User: The target is an SRPBCC family protein from Pseudoclavibacter: MRFGAAAAASSHNAVAGGRDVQVPRGDTGEDAHVRILLKLELDCPTELLADALQRPEAFRAVAGPLAEVRSLEPGGFPERWSPERPHRVEIRLLGMVPLGTQVIDGQYRDLGNGMHELRDRGYPESGLMAVMTTFEHTMVVSPLPGGRTLYRDQLELGAGLLTPFVWFGMWMFWQKRAFSMRQLADRLRNGQ

The starting nanobody, numbered sequentially along its chain, is: EVQLQASGGGLVQPGGSLRLSCAASGITSGIIMTSWYRQAPGKQREVVATILRSGRTRYQDSVEGRFTISRDMAKNTVYLQMNSLKPEDTAVYFCNALRLGGGINDYWGQGTQVTVSS

The predicted pose of the binder on its target:
Amino acid sequence: MRFGAAAAASSHNAVAGGRDVQVPRGDTGEDAHVRILLKLELDCPTELLADALQRPEAFRAVAGPLAEVRSLEPGGFPERWSPERPHRVEIRLLGMVPLGTQVIDGQYRDLGNGMHELRDRGYPESGLMAVMTTFEHTMVVSPLPGGRTLYRDQLELGAGLLTPFVWFGMWMFWQKRAFSMRQLADRLRNGQ
Amino acid sequence: EVQLQASGGGLVQPGGSLRLSCAASGITSGIIMTSWYRQAPGKQREVVATILRSGRTRYQDSVEGRFTISRDMAKNTVYLQMNSLKPEDTAVYFCNALRLGGGINDYWGQGTQVTVSS
Repeated sequence: MRFGAAAAASSHNAVAGGRDVQVPRGDTGEDAHVRILLKLELDCPTELLADALQRPEAFRAVAGPLAEVRSLEPGGFPERWSPERPHRVEIRLLGMVPLGTQVIDGQYRDLGNGMHELRDRGYPESGLMAVMTTFEHTMVVSPLPGGRTLYRDQLELGAGLLTPFVWFGMWMFWQKRAFSMRQLADRLRNGQ
Repeated sequence: EVQLQASGGGLVQPGGSLRLSCAASGITSGIIMTSWYRQAPGKQREVVATILRSGRTRYQDSVEGRFTISRDMAKNTVYLQMNSLKPEDTAVYFCNALRLGGGINDYWGQGTQVTVSS
């Protein structure tokens, strides 16, 4: 498992951040924008993982039980994320403490050579989570020999002056996410 | 880092042609997808054409058959040949490259204006 650049709030010069694409960004020195990276080799077929990640079921499984995710839309969760229908959710710590609401705007791209991109261009909407003014989560899955998958996970976030504290909290949460992703991959492999 | 330089825009009459270029420099290994986007005044930016590292191409329905995306690997340059241009094609055109390395990064070139008018 590979961790992102921990304590790297000052190192975003190595990467132009993923932001609103209406105007190309000429600025590479955004101070309130940090990244958390995971790079995992998962023992499951790439196509199964890519399909699972497009479904709210997997999102909820990976977030839980630490973060319980509840749909705020009539009719509950869709079978798959759709770019035409951003989905509002409430997030509760351990199912009890409301952390706020979030809009999930999941987008899928086929990158060729068996690679798939899942990107959430949504945003924290209200509550404690809304201190994050930038929140963009991107995943890429790539095939590895032996029917395995290279899972890349990148979270970009900013919270103004609170960024270092929020980064540390989210970094801890992302370590749990790494564990949950391995469990998901094991379930997918075993149920194929 | 990757830097993208887009060029080749201009003013052309309906039915005319232009060729846009997107030259990549810096650490270009790991680029897996290059795309042309366009944005007309008052509209959202939209993808026009994409070329994958495999060479496979994809086009927006409105430009298929008229636009051709291609690349020159030796020059690290991606081209958009735009034929049979229509006033509806008037927009600022941007190139984008997706690179996988230590992270997952999008790089954007500066826009180049394409104007189709009689």

Model: All structures and effects on binding here are computational predictions, not measurements.

User: What does N105G in the binder's CDR3 do?

Model: Predicted binding is stronger, so this design becomes the current lead. N105 only grazes the target's R35 and Q154, and glycine makes no lasting contact. The pose shifts, so the gain may come from letting the loop settle differently.

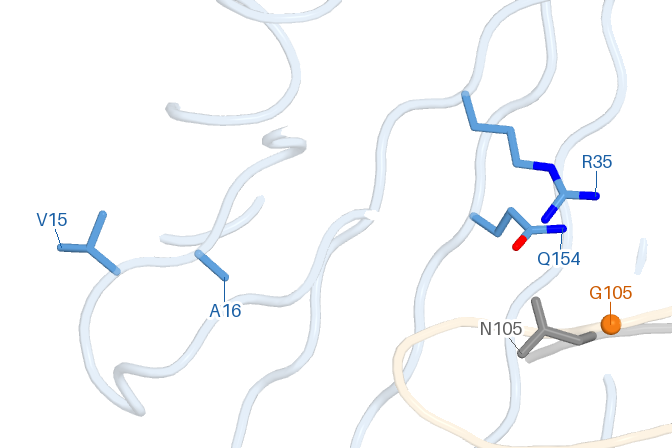
N105G, with the old side chain gray, the new residue orange, and target V15, A16, R35 and Q154 blue. Dashes in these pictures mark polar contacts in a single prediction; some don't hold up in repeat predictions, and the text doesn't count them.

User: And G101P, in the same loop?

Model: It is predicted to be strongly deleterious. The backbone of G101 hydrogen-bonds to the target's R152, whereas the proline design cannot be placed reliably. Proline restricts the backbone and lacks an amide hydrogen, and either feature could disrupt this loop.

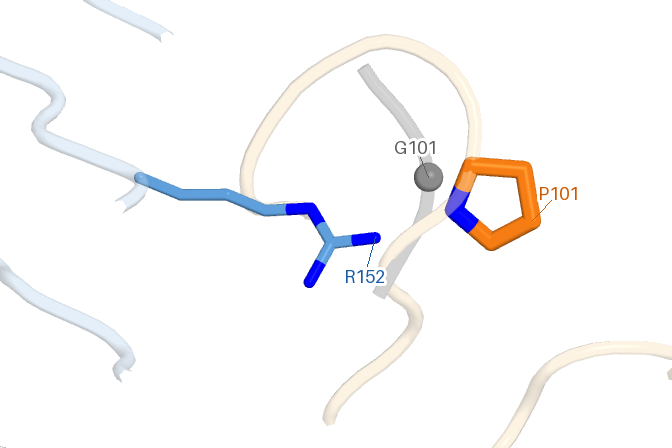
G101P beside target R152.

User: What about S54Y in CDR2?

Model: This swap is predicted to be neutral, and S54 stays. Serine brushes the target's N113 and tyrosine rests against it, but the added contact brings no evident benefit.

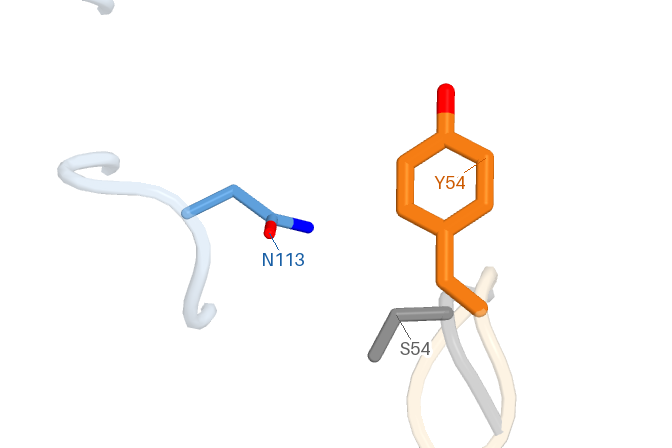
S54Y with target N113.

User: How does S35E in CDR1 fare?

Model: It is predicted to stabilize the complex greatly, and it joins N105G in the current lead. Serine has no stable partner, while the longer, negatively charged glutamate forms a salt bridge with the target's R109. The binder's M33 also gains packing against R109, and its N96 gains a hydrogen bond to it. The charge pair seems to organize several contacts around one arginine.

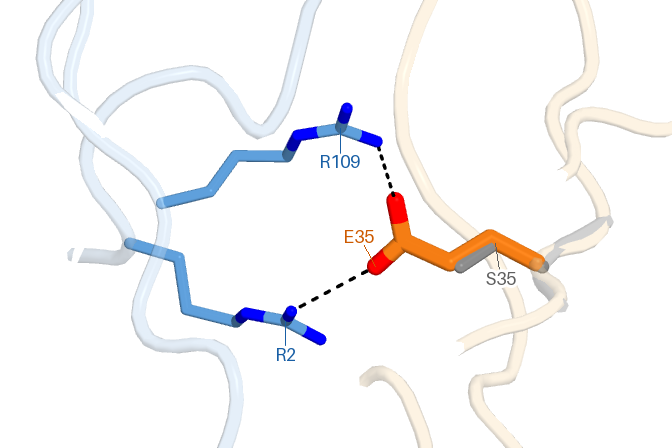
S35E with target R2 and R109.

User: What happens with R58Y in CDR2?

Model: Predicted binding is much weaker. R58 forms a salt bridge with the target's D110 and hydrogen-bonds to its backbone. With tyrosine, no convincing bound arrangement emerges, plausibly because a neutral ring cannot replace arginine's charged tip.

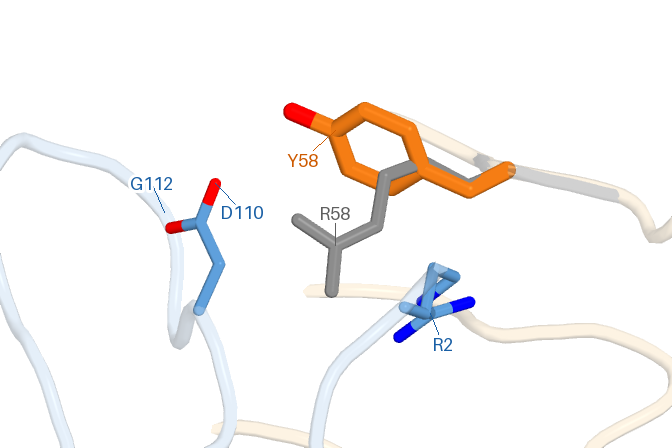
R58Y with target R2, D110 and G112.

User: And L100E in CDR3?

Model: It is predicted to destabilize the complex severely. L100 lies against the target's V140 and R152, and the glutamate design has no dependable pose. Although R152 offers an opposite charge, this spot appears to need nonpolar packing.

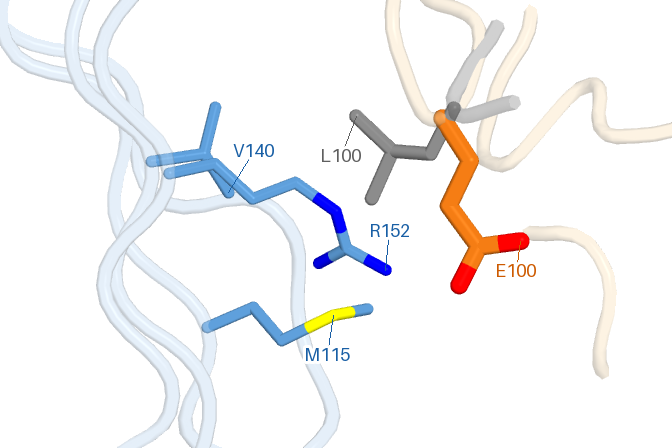
L100E among target M115, V140 and R152.

User: Back at position 58, what does R58Q do?

Model: The swap is predicted to be highly deleterious, so R58 stays. Glutamine hardly reaches the target's D110, and as the binder shifts, its Y37 and N96 lose their hydrogen bonds to target R109. Both replacements are uncharged, which suggests that arginine's charge and reach matter here.

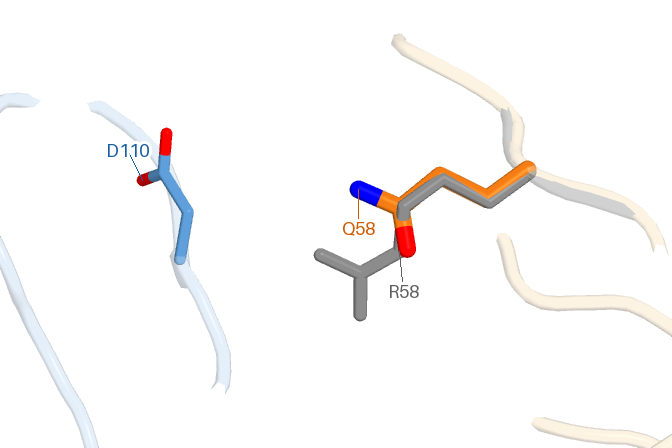
R58Q beside target D110.

User: What about M33W in CDR1?

Model: Predicted binding is weaker. M33 nestles against the target's R109 and L111, whereas tryptophan holds no steady contact. The binder repositions and gains hydrogen bonds through T34 and R53, but its I32 leaves L111 and its D106 loses a salt bridge to R109. The rigid ring is probably too bulky.

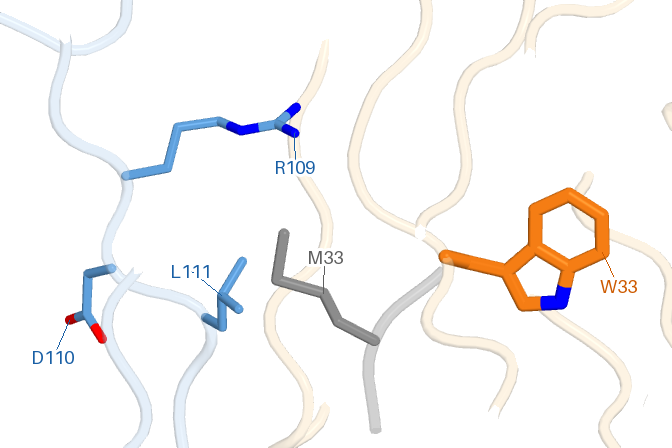
M33W with target R109, D110 and L111.

User: How does L52G in CDR2 compare?

Model: It is predicted to destabilize the complex. Leucine covers part of the target's L111, and glycine has no side chain to do so. The binder's Y37 also loses its hydrogen bond to target R109, so this hydrophobic contact may help hold the wider pose.

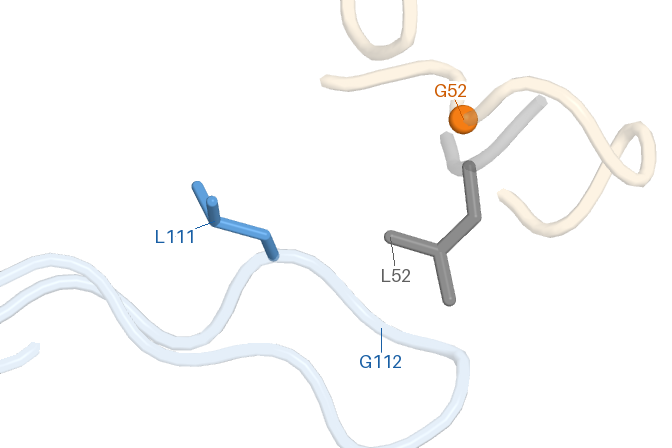
L52G with target L111 and G112.

User: And I104V in CDR3?

Model: This design has weaker predicted binding. I104 packs against the target's T138, M139, V140, R152 and Q154. Valine keeps the backbone hydrogen bond to Q154 but loses the packing with M139 and Q154. Being one carbon smaller, it likely fills the site less well, and new polar contacts elsewhere do not make up the difference.

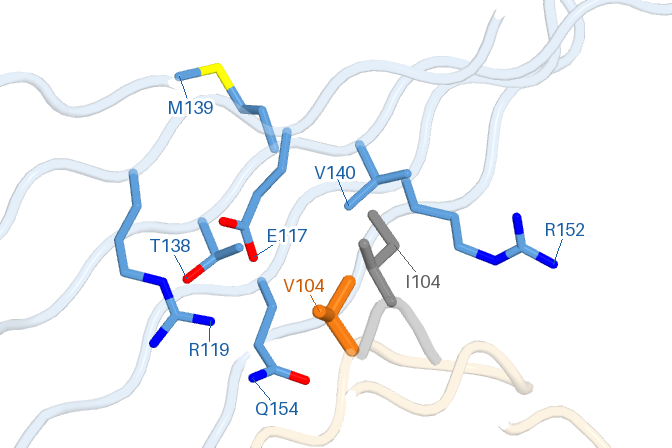
I104V among target T138, M139, V140, R152 and Q154.

User: What does G103I do next door?

Model: It is predicted to be beneficial, so the current lead now carries S35E, G103I and N105G. Glycine only skims the target's R35, L37 and Q154, while isoleucine settles against R35. That added packing may outweigh two losses: the contact of binder I104 with target M139, and the salt bridge from binder D106 to target R121.

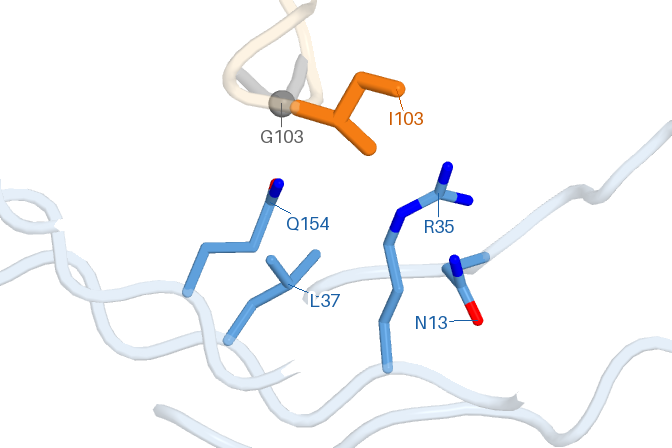
G103I with target N13, R35, L37 and Q154.

User: What about D106N, also in CDR3?

Model: Predicted binding is far weaker. Aspartate forms salt bridges with the target's R109 and R119, while asparagine instead hydrogen-bonds to target T138. The pose shifts, and despite some new contacts, the binder's R58 lets go of target D110. Since the two side chains are similar in size, the missing charge is the likely cause.

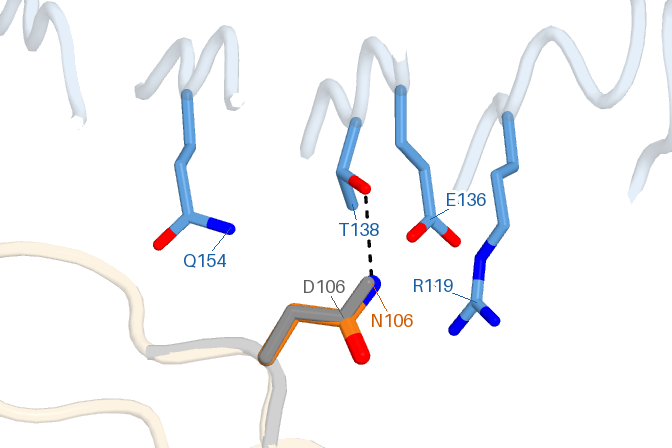
D106N with target R119, E136, T138 and Q154.

User: And G102E?

Model: Predicted binding is essentially unchanged, and the current lead keeps G102. Either residue makes only glancing contact with the target's L37, so the added charge appears to find no partner.

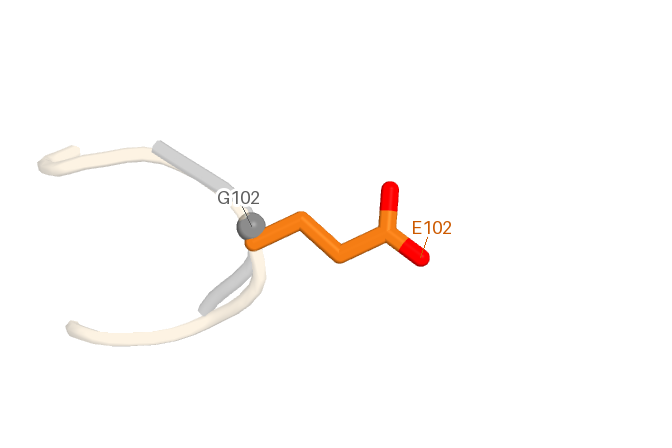
G102E, with no target residue near enough to be drawn.

User: How does L98Y in CDR3 fare?

Model: It is predicted to be deleterious. Tyrosine keeps leucine's contact with the target's L111 and adds packing and a hydrogen bond to target E117. However, the binder's L52, R58 and D106 lose their packing against target L111, D110 and R119, respectively. The larger ring seems to gain its contacts at their expense.

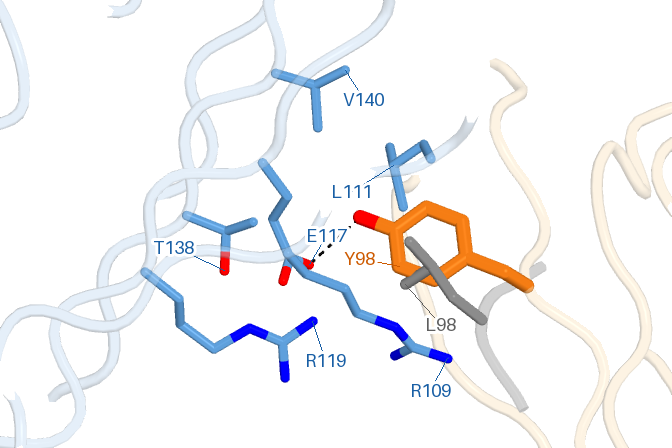
L98Y with target R109, L111, E117 and R119.

User: What about L98D?

Model: This swap is predicted to destabilize the complex greatly. Leucine sits against the target's L111, but with aspartate the binder has no reliable placement. A short, charged side chain is probably a poor match for that hydrophobic surface.

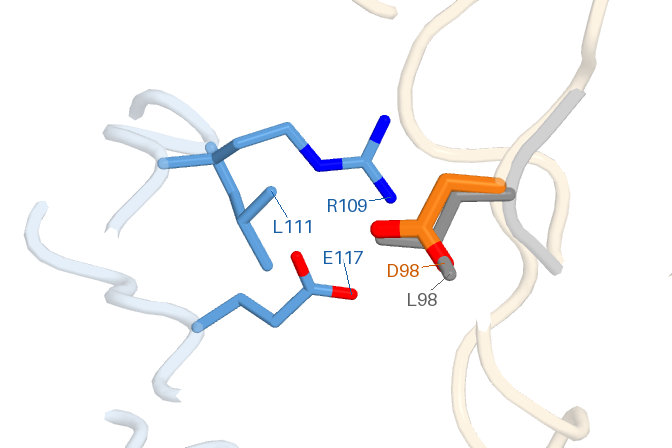
L98D with target R109, L111 and E117.

User: What does M33L do?

Model: It is predicted to be neutral, so M33 stays. Leucine touches the target's R109 and L111 just as methionine does. Taken with M33W, this suggests that the position suits a medium-sized hydrophobic side chain.

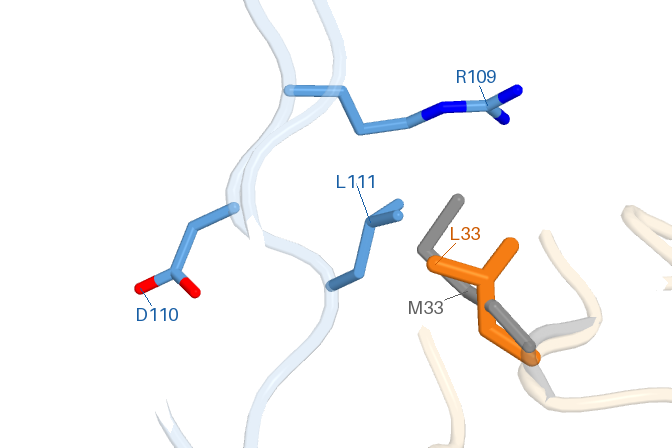
M33L with target R109, D110 and L111.

User: Which design is best overall?

Model: The one carrying S35E, G103I and N105G, whose predicted binding is much stronger than the starting nanobody's: EVQLQASGGGLVQPGGSLRLSCAASGITSGIIMTEWYRQAPGKQREVVATILRSGRTRYQDSVEGRFTISRDMAKNTVYLQMNSLKPEDTAVYFCNALRLGGIIGDYWGQGTQVTVSS

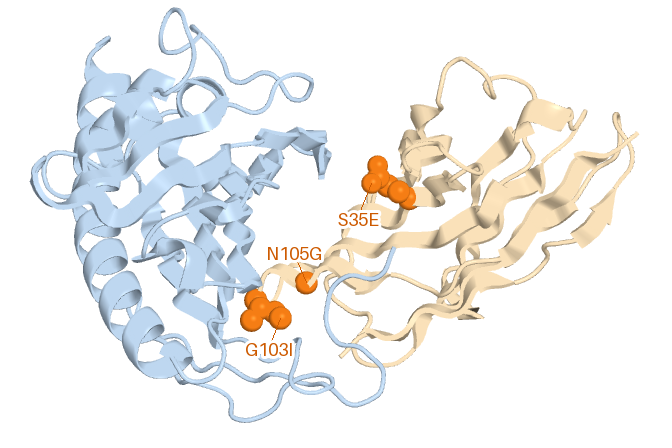
The whole final complex, with the target pale blue, the binder pale orange, and side chains that differ from the start as orange spheres.

User: What does this target want from a binder?

Model: The predictions favor matched charges around hydrophobic packing. On the binder, acidic E35 and D106 pair with the target's R109, and D106 also reaches target R119. Binder Y37 and N96 add hydrogen bonds to R109, while an arginine at binder position 58 holds target D110.

The target's L111 is best covered by medium-sized nonpolar side chains, here the binder's I32, L52, L98 and methionine or leucine at 33. In CDR3, the predictions favor L100 and I104 against target V140 and R152, I103 against target R35, and glycine at 101 and 105.

They disfavor removing the charge at binder position 58 or 106, putting acids at 98 or 100, adding bulky rings at 33 or 98, trimming 52 or 104, and placing proline at 101.